# Reading the Acyl Carrier Protein Surface, Mutation by Mutation

Target, an acyl carrier protein from a flatworm (Platyhelminthes): MPSRSILFTHRSCRQINTLSFPFVPVNSFRQFSHGPPLTKPMIEDRVLLVLRLYDKVDGEKLNLKSELKKEFGLDSLDMVEVVMAMEEEFIFEIPDSDAQRFNTPLDIVQYICDKHDIYD

Binder, the starting template, a 92-residue helical minibinder: SAEREIGRILKELIRVVAQGNPDAGPSLRVMERIRERVRREGLTEQFVRFMIDVLEHLAERVENDPDLRRDIARELKEGLEELIEVLRRKLQ

## The site

Acyl carrier proteins carry growing fatty acid chains during their synthesis. The stretch of target that matters here mixes two kinds of chemistry. Greasy side chains, chiefly L77, V80 and M84, offer a surface to pack against. Around them sits a crowd of acids: D75, D78, E81, E87, E88, E93 and D96. S76 adds a small polar group.

The starting binder meets this surface with helices 2 and 3. On helix 2, its R33 and R37 both form salt bridges with the target's E87 and D96 and hydrogen-bond to the backbone of I94, while R29 pairs with E88 and R40 with E93. On helix 3, its F50, V54, H57 and L58 pack on the target, D53 hydrogen-bonds to S76, and R61 pairs with D78 and E81.

Structures and binding changes alike are a computer model's predictions; nobody has observed them in an experiment. Each candidate below is compared with the template, meaning the best design so far.

## P22→H

P22 lies in the loop between helices 1 and 2 of the binder and has no steady contact with the target. The mutation puts a polar, aromatic histidine there. Does P22→H help or hurt?

Result: Helps, according to the model, by a clear margin. H22 makes no steady contact either. The pose shifts, and the binder's V54 loses its packing on the target's V80. The contacts do not explain the gain. This candidate becomes the template.

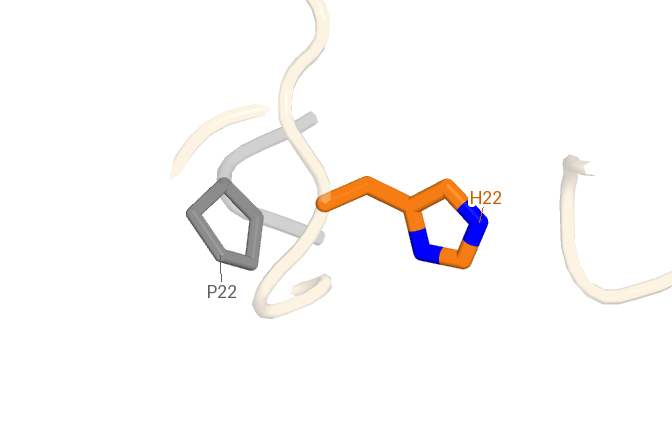
P22→H, with the old side chain gray and the new one orange, the old binder laid onto the new pose; target residues would be blue, but none is close enough to be drawn. These views use one predicted model apiece and draw its polar contacts as dashes; a bond that most other predictions lack is treated as absent in the text.

## H57→R

H57, on helix 3 of the binder, packs on the target's D75 and L77. Arginine is longer and carries a full positive charge. Is this candidate a worse binder after H57→R than the template is?

Result: No, it is predicted to bind about the same. R57 packs on the same two target residues, D75 and L77. The likely reason is that the new side chain simply replaces the old packing; no salt bridge to D75 appears, despite the opposite charges. The template stays as it was.

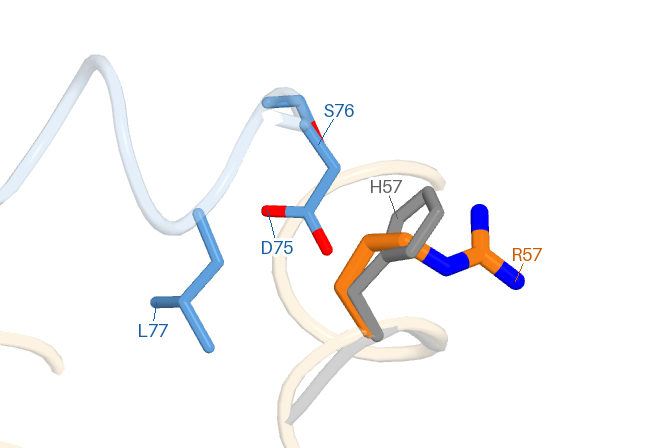
H57→R beside the target's D75, S76 and L77, with the old binder laid onto the new pose.

## R33→K/F50→Y

Two mutations arrive together. R33, on helix 2 of the binder, packs on the target's M84, forms salt bridges with E87 and D96, and hydrogen-bonds to the backbone of I94. F50, on helix 3, packs on V80, D96 and Q100. Lysine keeps the positive charge; tyrosine keeps the ring but adds a hydroxyl. Describe the binding consequence of R33→K/F50→Y.

Result: Decline, and a large one by prediction. The model does not settle on a trustworthy placement for this candidate, so there are no new contacts to read. Either change could be responsible, the different charged group or the added polarity, and nothing here separates them. The template is kept.

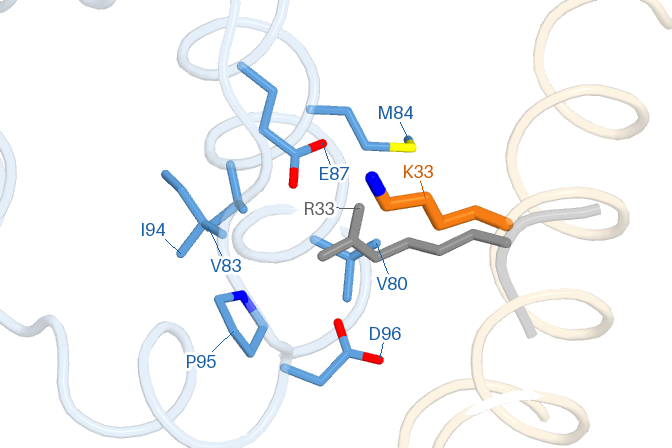
The R33→K half of the pair, near the target's M84, E87, I94 and D96, with the variant laid onto the earlier design's pose.

## D53→N/R61→F

Both positions are on helix 3 of the binder. D53 hydrogen-bonds to the target's S76. R61 packs on L77 and forms salt bridges with D78 and E81. Asparagine removes one charge, and phenylalanine removes the other. Does D53→N/R61→F help or hurt?

Result: Hurts, with a large predicted loss. Again the modelled placement is too uncertain to give new contacts. An uncharged ring at 61 cannot pair with the target's acids, which may be part of the story, but the pair was changed together and the blame cannot be divided. The template does not change.

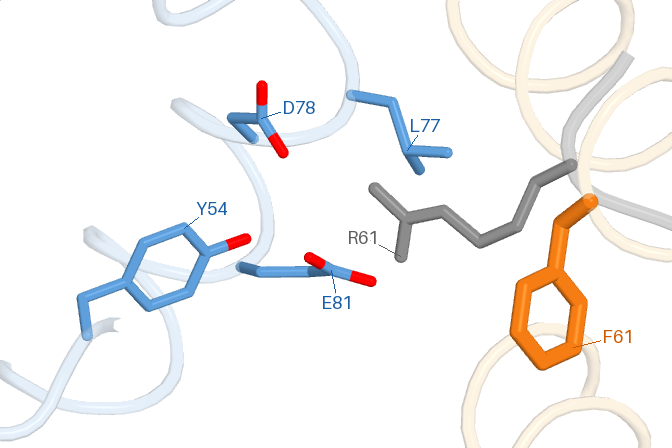
The R61→F half of the pair, near the target's Y54, L77, D78 and E81, with the variant laid onto the earlier design's pose.

## V54→H

V54, on helix 3 of the binder, packs on the target's S76 and L77. Histidine is larger and more polar. Is this candidate a worse binder after V54→H than the template is?

Result: Yes, it is predicted to bind far worse. No reliable arrangement of the complex emerges, so the contacts of H54 are unknown. A plausible reason is that a bulkier, polar ring suits the greasy L77 less well than valine does. The template stands.

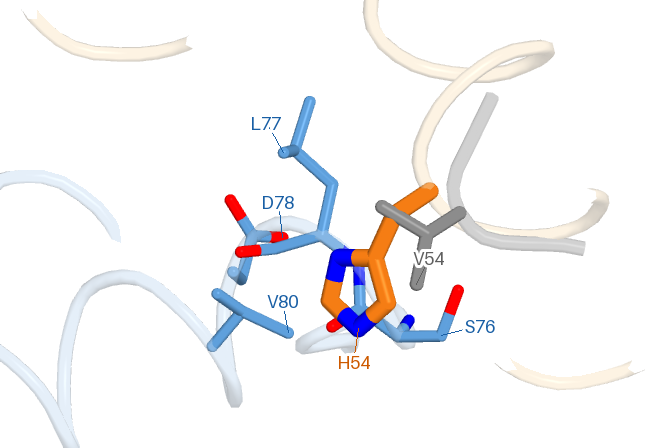
V54→H near the target's S76, L77, D78 and V80, with the variant laid onto the earlier design's pose.

## R61→G

R61 of the binder, which packs on the target's L77 and pairs with D78 and E81, is now changed on its own. Glycine has no side chain beyond a hydrogen. Describe the binding consequence of R61→G.

Result: Decline, again large in the model's estimate. The predicted pose cannot be trusted in detail. With the side chain gone, so are its packing and its positive charge, and that probably accounts for much of the loss. Because this mutation stands alone, it ties a large predicted cost directly to position 61. The template is unchanged.

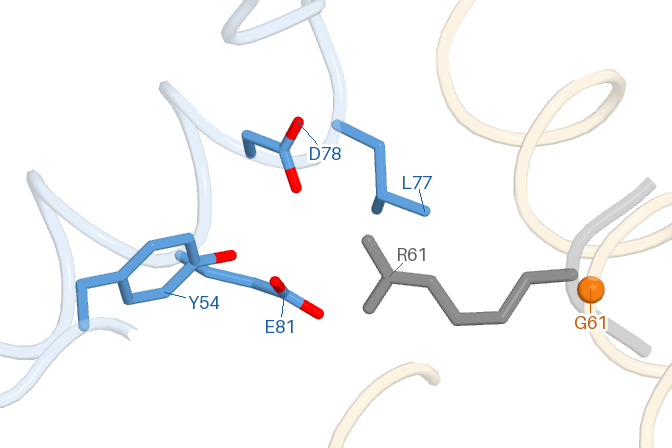
R61→G near the target's Y54, L77, D78 and E81, with the variant laid onto the earlier design's pose.

## F47→L

F47 sits near the start of helix 3 of the binder and only grazes the target's D96. Leucine is still greasy but smaller, and it lacks the aromatic ring. Does F47→L help or hurt?

Result: Hurts, by a clear predicted margin. L47 has no steady contact with the target, and the pose shifts. The lost touch on D96 was so light that it hardly explains the result. The template remains in place.

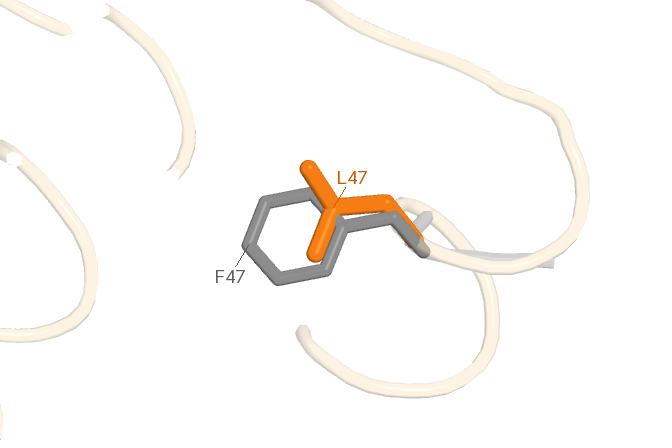
F47→L, with the old binder laid onto the new pose; no target residue is close enough to be drawn.

## L58→I

L58, on helix 3 of the binder, packs on the target's L77. Isoleucine has the same atoms in a different arrangement, with its branch closer to the backbone. Is this candidate a worse binder after L58→I than the template is?

Result: Yes, far worse by prediction. The model offers no dependable pose, so how I58 meets L77 is unknown. Size and greasiness are matched here, which leaves side-chain shape as the likely issue. The template carries on unaltered.

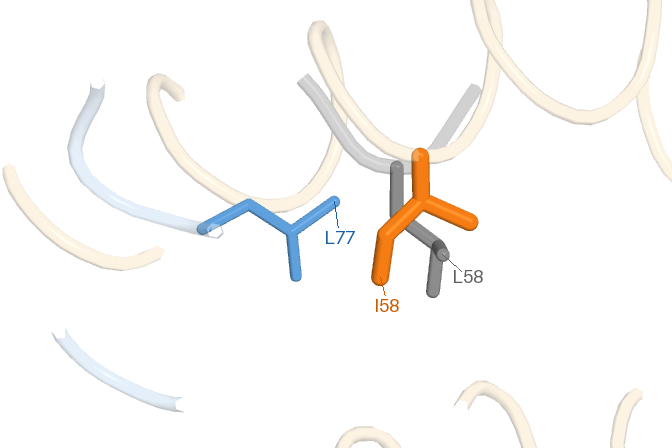
L58→I beside the target's L77.

## V30→F

V30, on helix 2 of the binder, packs on the target's L77. Phenylalanine offers a much larger greasy surface. Describe the binding consequence of V30→F.

Result: None, or close to it, in the model's view. F30 packs on the target's L7, V80 and M84, and the pose shifts. The binder's V54 regains packing on V80, and its R61 forms a salt bridge with D75 but also comes close to the target's K56, a like charge. Gains and costs may roughly cancel. The template is retained.

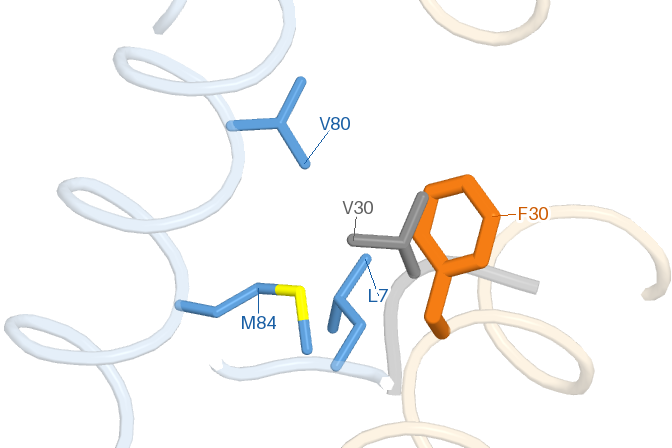
V30→F near the target's L7, V80 and M84, with the old binder laid onto the new pose.

## P26→H/R61→M

P26, at the beginning of helix 2 of the binder, makes only a faint contact with the target's E81. R61 packs on L77 and pairs with D78 and E81. Methionine is long and greasy like the stem of arginine, but uncharged. Does P26→H/R61→M help or hurt?

Result: Hurts, and the predicted drop is large. No placement is firm enough to show new contacts. Losing the charge at 61 is a likely contributor, in keeping with R61→G, though P26→H came along and its share is unknown. The template holds.

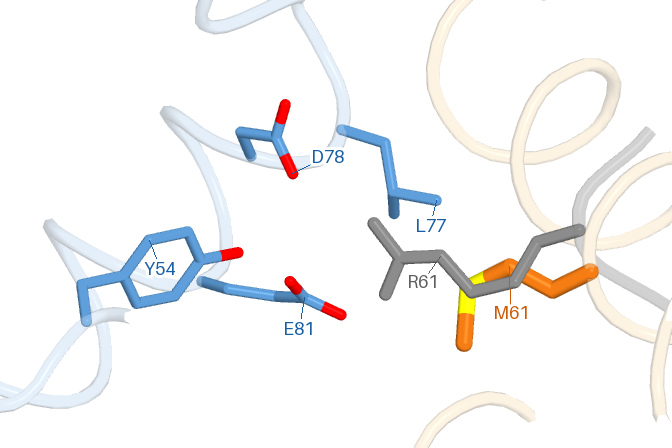
The R61→M half of the pair, near the target's Y54, L77, D78 and E81, with the variant laid onto the earlier design's pose.

## H57→N

H57 of the binder, packing on the target's D75 and L77, is changed again, this time to asparagine, which is smaller, polar and uncharged. Is this candidate a worse binder after H57→N than the template is?

Result: No, it is predicted to bind better, by a clear margin. N57 still packs on D75 and L77, and it adds a hydrogen bond to S76. That extra bond is the likeliest source of the gain; R57 kept the packing without it and came out level. This candidate is the new template, carrying H22 and N57.

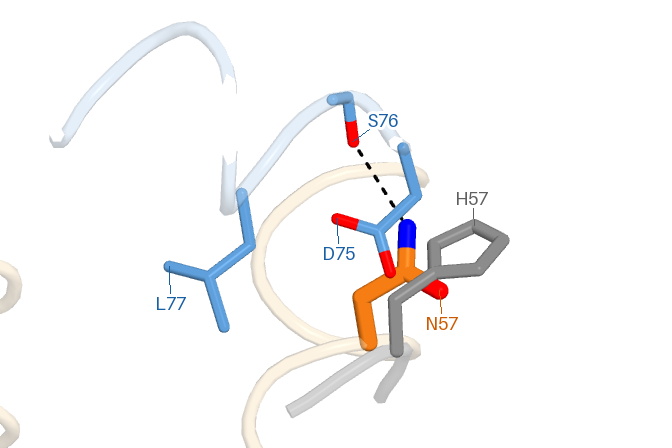
H57→N beside the target's D75, S76 and L77.

## A18→R

A18 is on helix 1 of the binder and has no steady contact with the target. Arginine is far larger and positively charged. Describe the binding consequence of A18→R.

Result: None, as far as the model can tell. R18 finds no steady partner on the target either, which fits the flat outcome. The template stays.

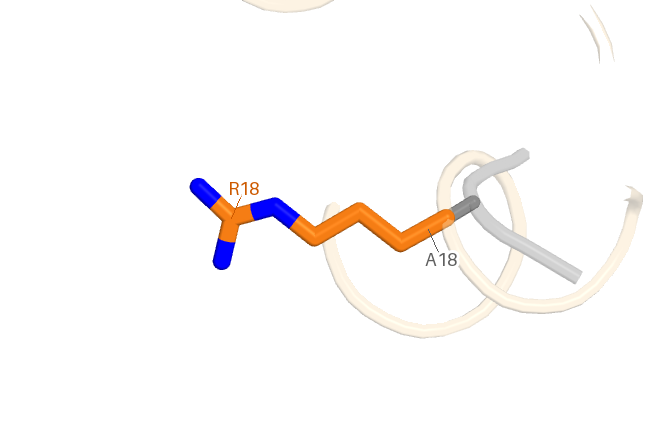
A18→R, with no target residue close enough to be drawn.

## A59→L/E78→R

A59 is on helix 3 of the binder and E78 on helix 4; neither steadily touches the target. Leucine adds greasy bulk, and arginine reverses a charge. Does A59→L/E78→R help or hurt?

Result: Helps, with a large predicted gain. L59 and R78 still do not touch the target, but the pose is different. Helix 1 of the binder now faces the site alongside helix 3, and K11 takes up contacts with M84, E87 and I94 like those R33 made from helix 2. Any benefit must be indirect, and the contacts show neither how it arises nor which mutation matters. This pair joins H22 and N57 in the new template.

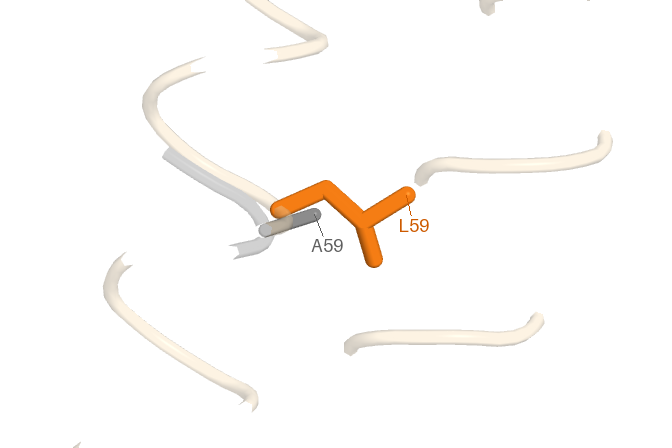
The A59→L half of the pair, with no target residue close enough to be drawn.

## K11→L

K11, on helix 1 of the binder, packs on the target's M84, forms a salt bridge with E87 and hydrogen-bonds to the backbone of I94. Leucine is greasy and uncharged. Is this candidate a worse binder after K11→L than the template is?

Result: Yes, it is predicted to bind far worse. L11 keeps only the packing on M84, and the pose shifts. Elsewhere the binder's R15 gains a salt bridge with E88 and A18 packs on L7, while R61 comes close to the like-charged K56. The lost charge pairing with E87 is the probable reason. The template is not replaced.

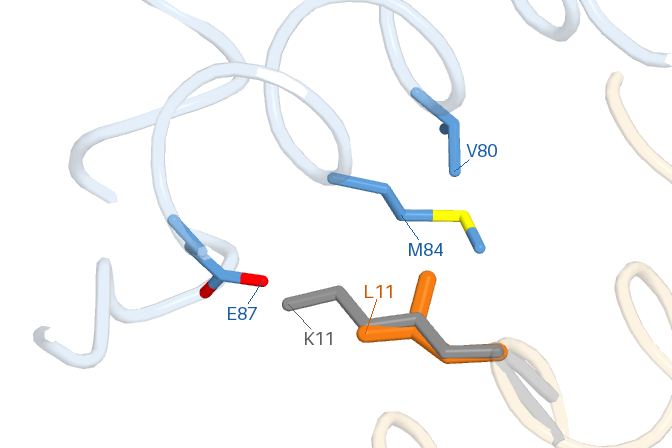
K11→L near the target's V80, M84 and E87, with the old binder laid onto the new pose.

## R15→V

R15, one turn further along helix 1 of the binder, packs on the target's M84. Valine is shorter and uncharged. Describe the binding consequence of R15→V.

Result: None of note, by prediction. V15 barely reaches M84. In the template R15 has no salt bridge to lose, which may be why the change costs so little. The template continues.

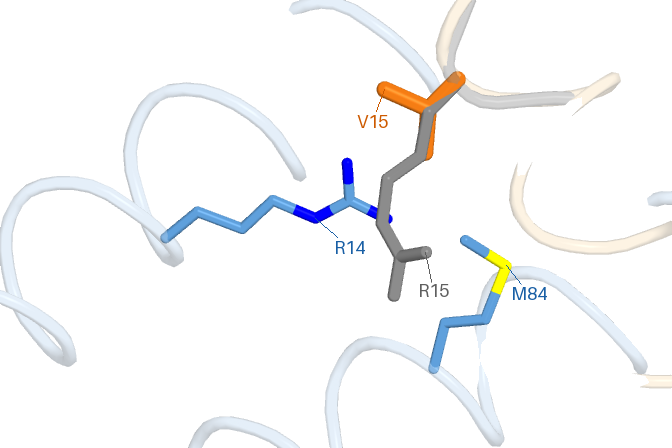
R15→V near the target's R14 and M84, with the old binder laid onto the new pose.

## N57→H

N57 of the binder packs on the target's D75 and L77 and hydrogen-bonds to S76. The mutation restores the histidine found there originally, now in the different pose. Does N57→H help or hurt?

Result: Neither, the model suggests. H57 packs on D75 and L77 and, in this pose, also hydrogen-bonds to S76. The pose shifts a little way from the template's, and the binder's R15 gains a salt bridge with E88. Since both side chains make the same contacts, a level outcome is reasonable. The template keeps N57.

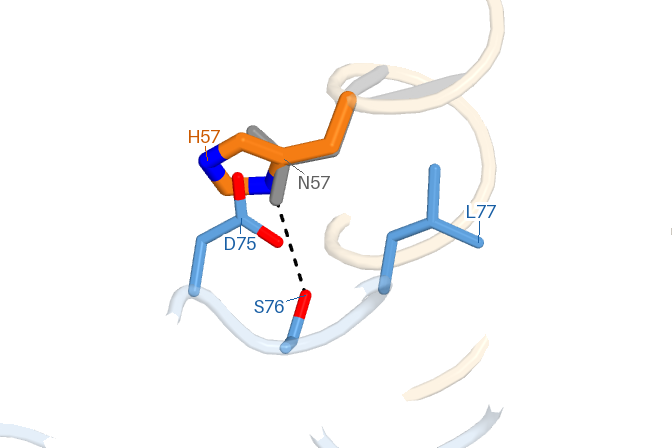
N57→H beside the target's D75, S76 and L77, with the old binder laid onto the new pose.

## R15→A/L58→M

R15, on helix 1 of the binder, packs on the target's M84; L58, on helix 3, packs on L77. Alanine cuts the first side chain short, while methionine keeps the second greasy and flexible. Is this candidate a worse binder after R15→A/L58→M than the template is?

Result: No, it is expected to bind about the same. A15 only brushes L7 and M84, M58 still packs on L77, and the pose shifts. The kept greasy contact on L77 may explain why little is lost, though a small gain and a small loss could also be hiding each other. The template is left alone.

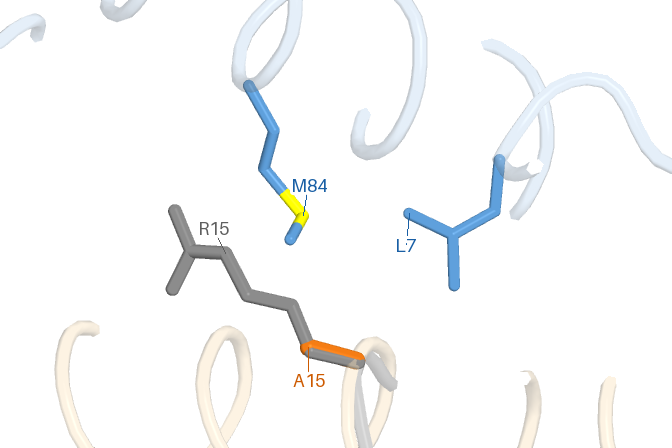
The R15→A half of the pair, near the target's L7 and M84, with the old binder laid onto the new pose.

## K11→F

K11 of the binder, with its packing on the target's M84, its salt bridge with E87 and its hydrogen bond to the backbone of I94, now gives way to a large aromatic ring. Describe the binding consequence of K11→F.

Result: Decline, clear in the prediction though not among the largest. F11 packs widely, on V80, V83, M84, E87 and D96. The binder's R8 picks up a salt bridge with E87, its R61 one with D75, and its A18 packs on F8. Even so, the added greasy contact does not seem to make up for K11's own charge and hydrogen bond. The template survives.

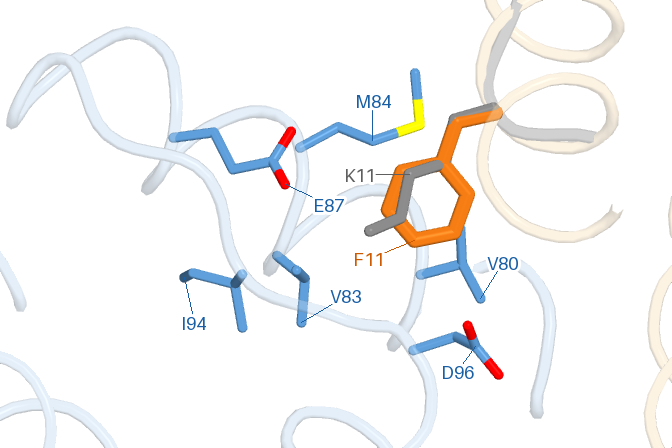
K11→F near the target's V80, M84, E87, I94 and D96, with the old binder laid onto the new pose.

## H22→G/R69→P

Both positions lie in loops of the binder, and neither has a steady contact with the target. Glycine is flexible, proline rigid. Does H22→G/R69→P help or hurt?

Result: Neither, on the model's reckoning. G22 and P69 do not touch the target steadily. The binder's Q46 gains a hydrogen bond to Q100, with no visible benefit to the prediction. With both sites away from the interface, a level result is unsurprising. The template is unchanged.

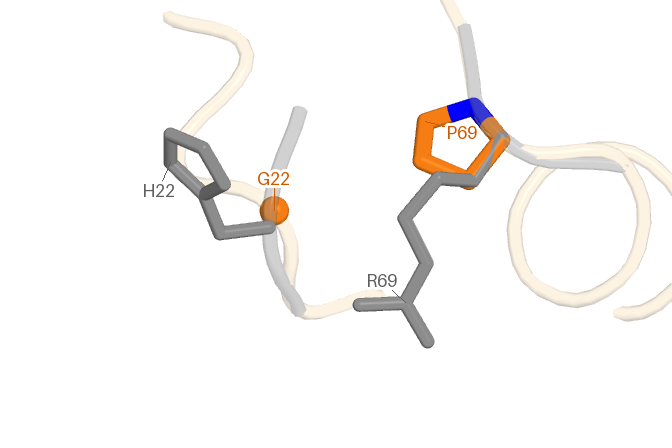
H22→G/R69→P, with the old binder laid onto the new pose; no target residue is close enough to be drawn.

## The best design

The best candidate overall is the one that brought in A59→L/E78→R on top of P22→H and H57→N. It is predicted to bind far better than the starting binder, and its modelled interface is confident.

Final binder sequence: SAEREIGRILKELIRVVAQGNHDAGPSLRVMERIRERVRREGLTEQFVRFMIDVLENLLERVENDPDLRRDIARELKRGLEELIEVLRRKLQ

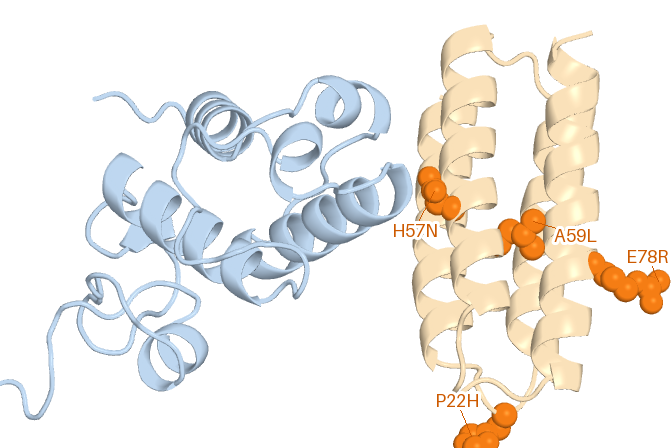
The whole final complex, with the target pale blue, the binder pale orange, and the side chains that differ from the start shown as orange spheres.

## What this target wants from a binder

The predictions favor a binder that places greasy side chains on L77, V80 and M84 and positive charges against the surrounding acids. In the final model, helices 1 and 3 of the binder do this work.

On helix 3, position 61 wants arginine, which packs on L77 and pairs with D78 and E81. Glycine alone was predicted to be very costly, and phenylalanine and methionine fared as badly in company with other mutations. Position 58 wants a greasy side chain of the right shape: leucine suits it, isoleucine was predicted to do badly, and methionine looked tolerable when paired with R15→A. Position 54 favors small, greasy valine over histidine. Position 57 is more forgiving, but a polar side chain that can hydrogen-bond to S76, such as asparagine, looks like a good choice. D53 also bonds to S76, and F50 packs on V80, D96 and Q100; both seem worth keeping, though each was changed only alongside another residue.

On helix 1, position 11 wants lysine, for E87 and the backbone of I94. Both greasy replacements were predicted to weaken binding, even the one that packed more widely. I14 packs on L77, V80, E81 and M84, while R4 and R8 pair with E93; these fit the site's chemistry but were never varied. R15 appears replaceable.

What to avoid, then, is trading a well-placed positive charge for grease, or putting a polar ring where valine meets L77. Finally, residues that never touch the target can still matter: the largest predicted gain came from two of them together, and the contacts do not say why.